Researcher: The starting design is a nanobody against the arginine/lysine/histidine/glutamine transport system substrate-binding and permease protein from Cyanobacteriota.

Target: MIMLNLTRSAFLRSALLGLCTAGLLTACGGGGQDDNVWSVGTEPAFPPFESVGEGDELVGFDIDLMRAVAEKAGKTVEFQSLPFDGLIPALQGGSIDAAISGMTITEEREKTIDFSDPYFDAGLAIAVAEGTTDVTSLDDLEGKRIAVQIGTTGAEAAASVADAKVSTFDSAPLALQELANGNVDAVVNDAPVTLYAIATGNIPGITVVGELLTEENYGIALPQNSENLEAVNTGLAAIKADGTYDALYEKWFGTAPLAQ

Nanobody: ELQLVESGGGLVQAGGSLTVSCAASGFRINFYVMGWSRQAPGKERELVAGIDYLGGTYYADTVKGRFTISRDNAKNTLYLQMNSLKPEDTAMYYCARSRDLNGSPFGDFGYWGQGTQVTVSG

In silico complex, binder last:
């Protein structure tokens, strides 16, 4: 389904950056230097949550959601494209104010960063080549070749599999393409991304098997004790209450969550 | 523990409307094929509606245009809105889930609720 344009998302960064960023000053500026702008990291190879569209524009559910949350807080968003496994270090180093990238809320991650309230229900699934009959669970992957995206909960789950030969990739589509090419036996990755890749035909010849391995929730990641956490949660609650969340969900997934 | 609990059945006049619901627990409905089947006394079970993981829907010819399947992912609840009800819609209505994440919306179901009775009089 062709997505409608969101025409009201305007960044003020060009005017502000023109005054503050005479060349190299942007590279020296950490997150939080401009009170009106949130610097937000994302890994834009995770459709339908974030990807690069025409003209190198960032698009996706996470992109639209973060802009809507920021608008409720009186902020604009400047996105930074980063590797997924670089997002938490960037938060800890202060180079971004937040990250939104289909990032699962986990206890391990909460040791070093904070999360918003959950914004999306997810979980892990196993992808295999079409016609595979001997895999329905993680245990069935013992001794097999597994592709994963580096730094993900899928990588952690695959690492727990006895004698598995785990290969790591920079993005979920790269891992799924290795499966489609016959170079690995399975991919362990977030179900919404894998199911989307299958439904759109972007990566042919693969299927999902078995039940959901985990129940996970995505959150917006922030530095520990960030002053922005309350504003993010307030914005998220507001867009859920005023119907904005439901409209974004329908735009990207083709159906609305009928009630909140 | 996986459960499917239907509700909202009852007695309704012909031409009326009714919504039946299925509260699910132990799994997330948005990643499975979900469906509604019905069984009238003395008849075989019939799949009437299905919905897949991306929201694509299926309807039996006997209900198309009158019934609408939908889901509320936040409440983990499946719905069947039934309009323009006929006496032949009288049946026990069962909620169903596919065995796998990638099941067929056309009847590859492995888990069932206990059902809710819908009776259409007149």
């Amino acid at each position: 389904m062709i997505m409608l344009n969101l025409t009201r998302s305007a960044f003020l960064r060009s005017a502000l950056l023109g005054l503050c960023t005479a060349g190299l000053l942007t590279a020296c500026g950490g997150g939080g230097q401009d009170d009106n702008v949130w610097s937000v990291g994302t890994e834009p190879a995770f459709p339908p949550f974030e990807s690069v569209g025409e003209g190198d524009e960032l698009v996706g559910f996470d992109i639209d959601l973060m802009r809507a949350v920021a608008e409720k807080a009186g902020k604009t968003v400047e996105f930074q494209s980063l590797p997924f496994d670089g997002l938490i270090p960037a938060l800890q180093g202060g180079s971004i104010d937040a990250a939104i990238s289909g990032m699962t809320i986990t206890e391990e991650r909460e040791k070093t960063i904070d999360f918003s309230d959950p914004y999306f229900d997810a979980g892990l699934a196993i992808a295999v080549a079409e016609g595979t009959t001997d895999v329905t669970s993680l245990d069935d992957l013992e001794g097999k070749r597994i592709a994963v995206q580096i730094g993900t909960t899928g990588a952690e789950a695959a690492a727990s599999v006895a004698d598995a030969k785990v290969s790591t990739f920079d993005s979920a589509p790269l891992a799924l393409q290795e499966l489609a090419n016959g170079n690995v036996d399975a991919v362990v990755n977030d179900a919404p991304v894998t199911l989307y890749a299958i439904a759109t035909g972007n990566i042919p010849g693969i299927t999902v098997v078995g039940e959901l391995l985990t129940e996970e929730n995505y959150g917006i990641a922030l530095p520990q004790n960030s002053e922005n956490l309350e504003a993010v949660n307030t914005g998220l609650a507001a867009i859920k209450a005023d119907g904005t969340y439901d409209a974004l969900y329908e735009k990207w997934f083709g159906t609305a969550p009928l009630a909140q | 523990e996986l459960q499917l609990v239907e509700s909202g059945g009852g007695l309704v006049q012909a031409g009326g409307s009714l919504t039946v619901s299925c509260a699910a627990s132990g799994f997330r409905i948005n990643f499975y094929v979900m469906g509604w089947s019905r069984q009238a006394p003395g008849k075989e079970r019939e799949l009437v509606a299905g919905i897949d993981y991306l929201g694509g829907t299926y309807y039996a010819d006997t209900v198309k245009g009158r019934f609408t399947i939908s889901r509320d992912n936040a409440k983990n609840t499946l719905y069947l809105q039934m309009n323009s009800l006929k006496p032949e819609d009288t049946a026990m209505y069962y909620c169903a889930r596919s065995r796998d994440l990638n099941g067929s919306p056309f009847g590859d179901f492995g888990y069932w609720g206990q059902g809710t009775q819908v009776t259409v009089s007149g």

Numbering is sequential along each chain, with no antibody scheme. How does the nanobody sit?

Modeller: Every structure and outcome here is computed rather than measured. In CDR1, Phe31 lies against the target's Asp121, Ala122, Ala191, Pro192 and Leu212, Arg28 forms a salt bridge with target Asp121, and Tyr32 hydrogen-bonds to the backbone of target Leu212. Tyr53 and Leu54 of CDR2 meet a target helix at Leu195 and Ala199. CDR3 runs along the target from Thr207 to Leu212, and the framework reaches toward its C-terminus. This design is the baseline until a mutant surpasses it.

Researcher: What does F31I/Y32N in CDR1 do?

Modeller: It is predicted to impair binding. Both rings are removed, one from the largely nonpolar patch around target Pro192, the other from beside target Leu212. The mutant cannot be placed reliably, and the effects of its two mutations cannot be separated.

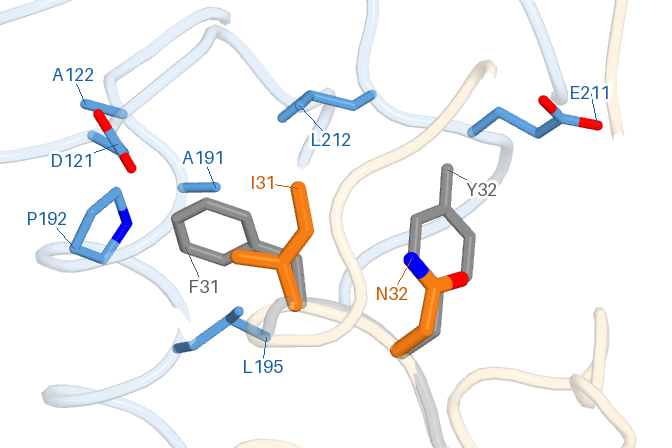
F31I/Y32N laid onto the baseline pose, with old side chains gray, new ones orange, and target residues, including Pro192 and Leu212, blue. The close-ups each come from a single predicted structure, whose polar contacts are dashed; the description keeps to bonds found in a majority of the models.

Researcher: And L101G/S104V in CDR3?

Modeller: The calculation disfavors it. The binder's Leu101 nestles against target Val208, Glu211 and Leu212 and shares a backbone hydrogen bond with target Gly210, while its Ser104 has no lasting contact. The mutant's position is uncertain, but losing the leucine side chain is a plausible cause.

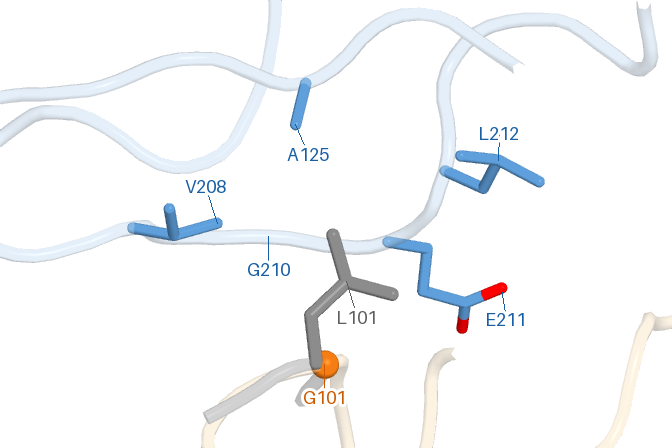
L101G laid onto the baseline pose, with target Val208, Gly210 and Leu212.

Researcher: What about F31I alone?

Modeller: It is inferior by the score, with no dependable placement. Isoleucine is hydrophobic too, so I infer that the patch formed by target Ala122, Ala191, Pro192 and Leu212 needs the reach and flat face of the ring.

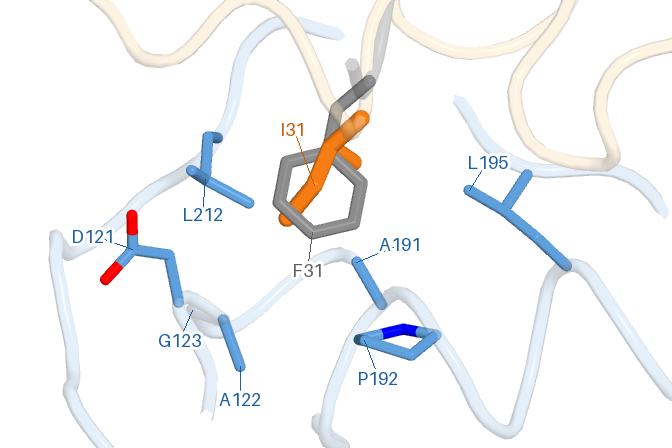
F31I with target Ala122, Ala191, Pro192 and Leu212.

Researcher: And Y32F alone?

Modeller: This mutation is predicted to impair binding. Only the hydroxyl is removed, yet the nanobody no longer settles convincingly. That suggests the hydrogen bond to the backbone of target Leu212 matters, and a bare ring cannot replace it.

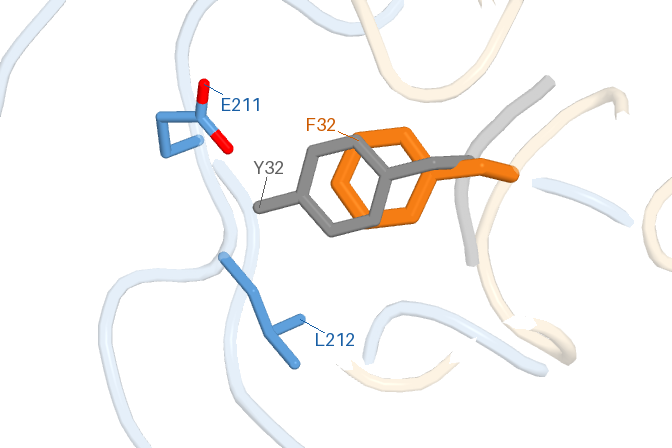
Y32F with target Glu211 and Leu212.

Researcher: How does F27I/F31R in CDR1 fare?

Modeller: It is disfavored by the calculation. The binder's Phe27 only grazes target Glu215, whereas F31R puts a flexible, charged chain where a ring covers mostly nonpolar surface. I suspect F31R, though the mutations are not separated and the new contacts are uncertain.

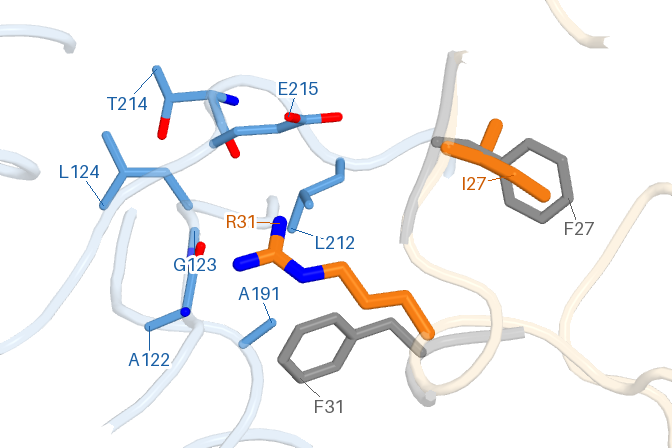
F27I/F31R laid onto the baseline pose, with target Ala122, Leu212 and Glu215.

Researcher: What happens with N30I/Y53F, in CDR1 and CDR2?

Modeller: It is predicted to improve binding and becomes the baseline. Where Asn30 only brushes target Asp121, Ile30 rests against target Tyr249 and Phe253. Tyr53 meets target Leu195, and Phe53 keeps that while adding target Pro192, Tyr196 and Phe253. The binder's Leu54 now reaches that tyrosine too. Both mutations remove polar groups, which probably suits these hydrophobic helix faces, but neither can be credited alone.

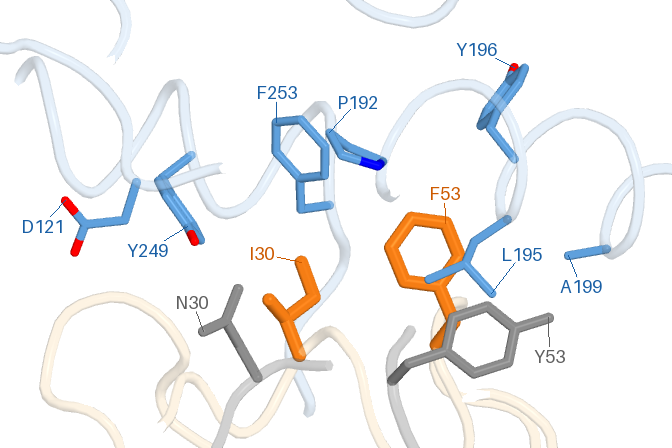
N30I/Y53F with target Pro192, Leu195, Tyr196, Tyr249 and Phe253.

Researcher: From there, what does L54V/R97Y do?

Modeller: By the score, it is inferior. In CDR2, the shorter Val54 keeps target Ala199 but loses target Tyr196. In CDR3, neutral Tyr97 gives up the salt bridge to target Glu211 and finds no stable partner, although the binder's Arg99 now leans on that glutamate. Either loss could be responsible.

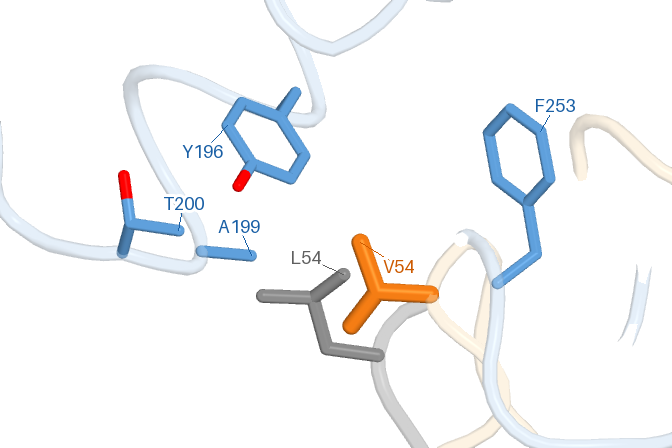
L54V with target Tyr196 and Ala199.

Researcher: And I30L/F53M?

Modeller: The calculation disfavors this pair. Leu30 retains target Phe253 but not Tyr249, and Met53 holds only target Leu195. The nanobody shifts, parting its Leu54 from target Tyr196 and bringing its Asp72 near the similarly charged target Glu250. Both replacements are hydrophobic, so shape appears to matter as well.

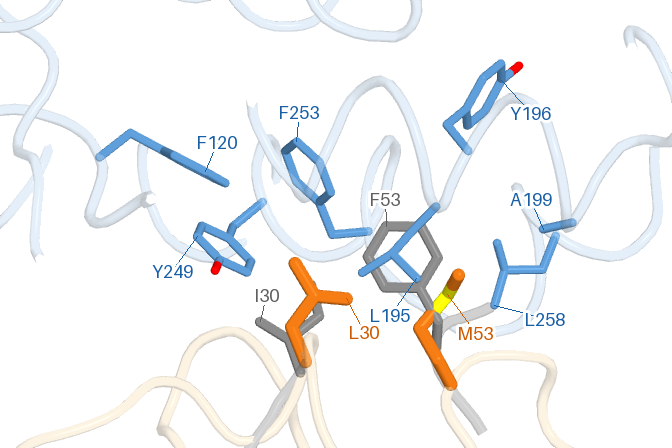
I30L/F53M with target Leu195, Tyr196, Tyr249 and Phe253.

Researcher: What about F53L/L101R?

Modeller: It is predicted to impair binding severely, and no trustworthy arrangement emerges. Leu53 lacks the ring that lies against the target's helices, while Arg101 brings length and charge to a position beside target Val208 and Leu212. Either could spoil the fit, even with the target's acidic Glu211 nearby.

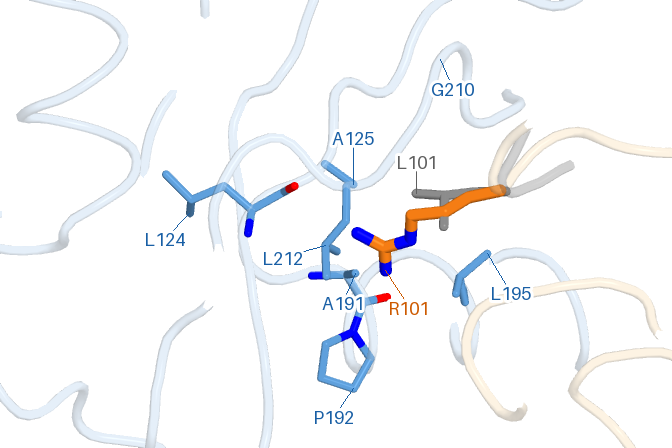
L101R laid onto the baseline pose, with target Ala125, Gly210 and Leu212.

Researcher: And S104T in CDR3?

Modeller: It is about level by the score, so the baseline keeps Ser104. Neither serine nor threonine engages the target consistently, so the extra methyl group probably has little to act on.

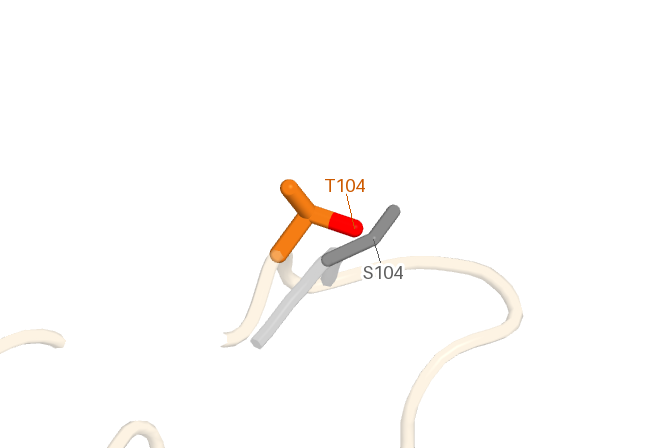
S104T, with no target residue close enough to be drawn.

Researcher: What does P105G/G107S do in the same loop?

Modeller: It is favored by the calculation, and both mutations join the baseline. Neither position has a persistent target contact before or after, so contacts do not explain the gain. Proline restricts a backbone and glycine frees it, so altered loop shape is one possibility.

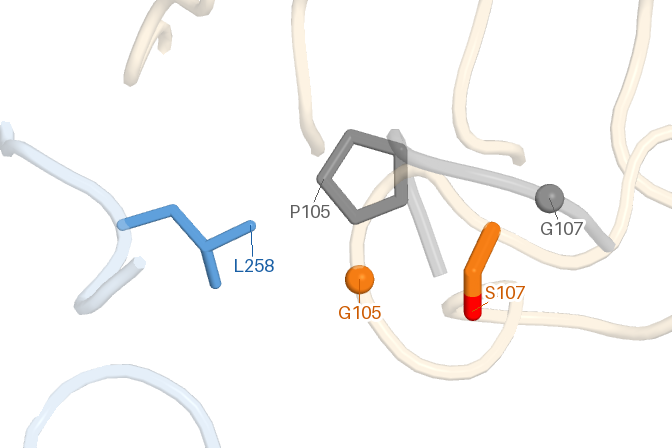
P105G/G107S with target Leu258, the old binder laid onto the new pose.

Researcher: How about F53Y/G56L in CDR2?

Modeller: That mutant is far inferior by the score. Tyr53 keeps only target Leu195, and Leu56 loses the glycine's faint contact with target Ala256 and Pro257. The nanobody moves, separating its Leu54 from target Tyr196 and its Leu101 from target Glu211. The restored hydroxyl may suit the hydrophobic surface poorly, or the loop may need its glycine.

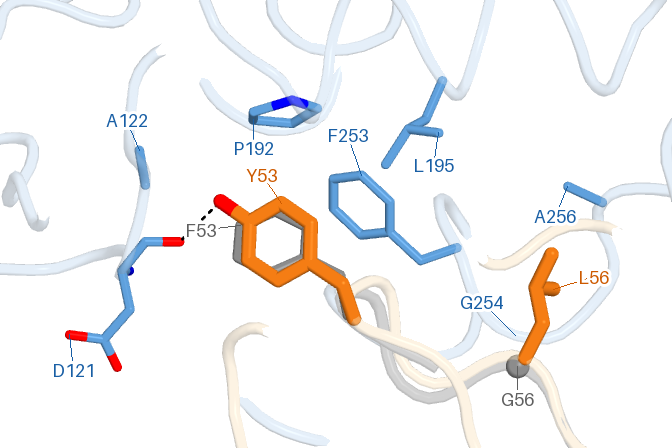
F53Y/G56L with target Pro192, Leu195, Phe253 and Ala256, the old binder laid onto the new pose.

Researcher: And F53M/R99Y?

Modeller: The calculation strongly disfavors it. Met53 touches target Pro192 and Leu195 but loses the target's aromatic Tyr196 and Phe253. Position 99 in CDR3 only skims target Glu211 with either side chain. That points toward the missing ring at 53, without isolating it.

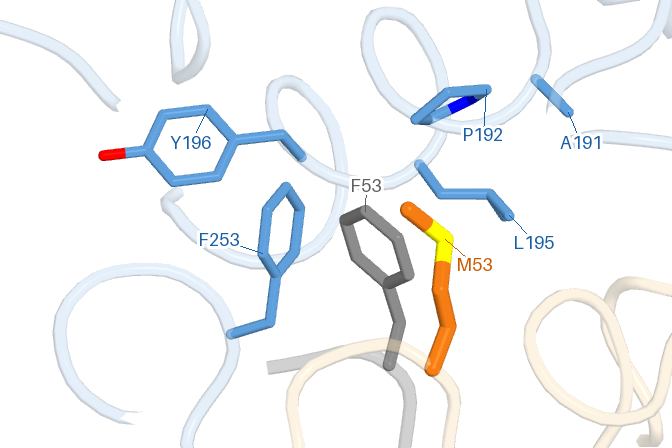
F53M with target Pro192, Leu195, Tyr196 and Phe253.

Researcher: What does I29F in CDR1 do?

Modeller: It is predicted to improve binding greatly and becomes the baseline. Neither side chain is in sustained contact with the target, but the pose shifts. The binder's Arg28 trades its salt bridge with target Asp121 for a hydrogen bond to the backbone of target Ala122 and close contact with target Leu212 and Glu215. Framework Arg71 loses a hydrogen bond to the backbone of target Phe253. The larger residue may reshape CDR1 from within, though that is an inference.

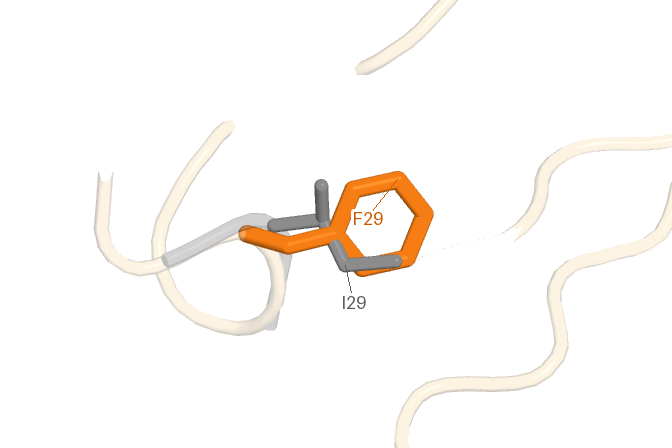
I29F, with no target residue near enough to be shown.

Researcher: And Y32F/D100N?

Modeller: It is inferior to the baseline by the score. Phe32 loses the hydrogen bond to target Leu212 and merely brushes target Glu211, while framework Arg71 loses a backbone hydrogen bond with target Thr255. In CDR3, Asn100 lies against target Gly210 just as Asp100 does. Given its earlier result alone, Y32F is the likelier cause.

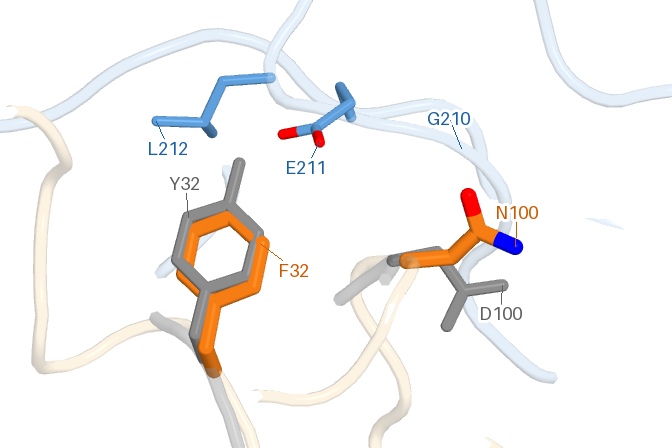
Y32F/D100N with target Gly210, Glu211 and Leu212.

Researcher: What about I30E/F53L?

Modeller: It is heavily disfavored by the calculation, and its placement is unresolved. Glu30 puts a charge where isoleucine meets target Tyr249 and Phe253, and Leu53 removes the ring that, in this baseline, rests on target Leu195 and Tyr196. Both plausibly disrupt hydrophobic packing.

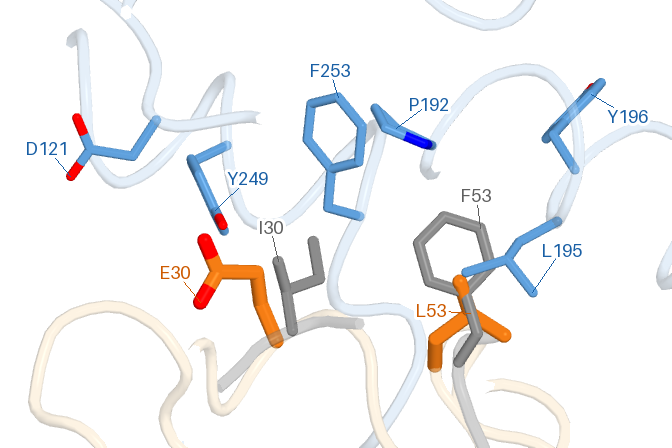
I30E/F53L with target Leu195, Tyr196, Tyr249 and Phe253.

Researcher: Which design is best overall?

Modeller: The one carrying I29F/N30I/Y53F/P105G/G107S. It is far superior to the start by the score, and its interface is predicted with confidence.

Its sequence: ELQLVESGGGLVQAGGSLTVSCAASGFRFIFYVMGWSRQAPGKERELVAGIDFLGGTYYADTVKGRFTISRDNAKNTLYLQMNSLKPEDTAMYYCARSRDLNGSGFSDFGYWGQGTQVTVSG

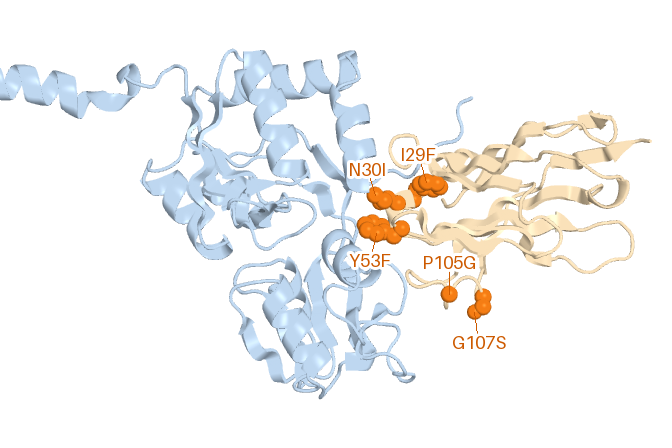
The whole final complex, with the target pale blue, the binder pale orange and the side chains that differ from the start as orange spheres.

Researcher: So what does this target want from a binder?

Modeller: The predictions favor well-shaped hydrophobic side chains: Ile30 against target Tyr249 and Phe253, Phe31 on the patch around target Pro192, and Phe53 and Leu54 along the target helix from Leu195 to Ala199. They also favor Tyr32 bonding to the backbone of target Leu212, Leu101 beside target Val208, and salt bridges from Arg97 to target Glu211 and, in the final design, from Arg28 to target Glu215. Away from direct contact, they favor the binder's Phe29 and its Gly105 paired with Ser107.

The evidence is cleanest for binder positions 29, 31 and 32, each mutated alone; the rest comes from paired mutations or modelled contacts. In the binder, the predictions argue against losing the ring at 31 or the hydroxyl at 32 and, less directly, against charge at 30, 31 or 101, shorter side chains at 54 or 101, and tyrosine, methionine or leucine at 53.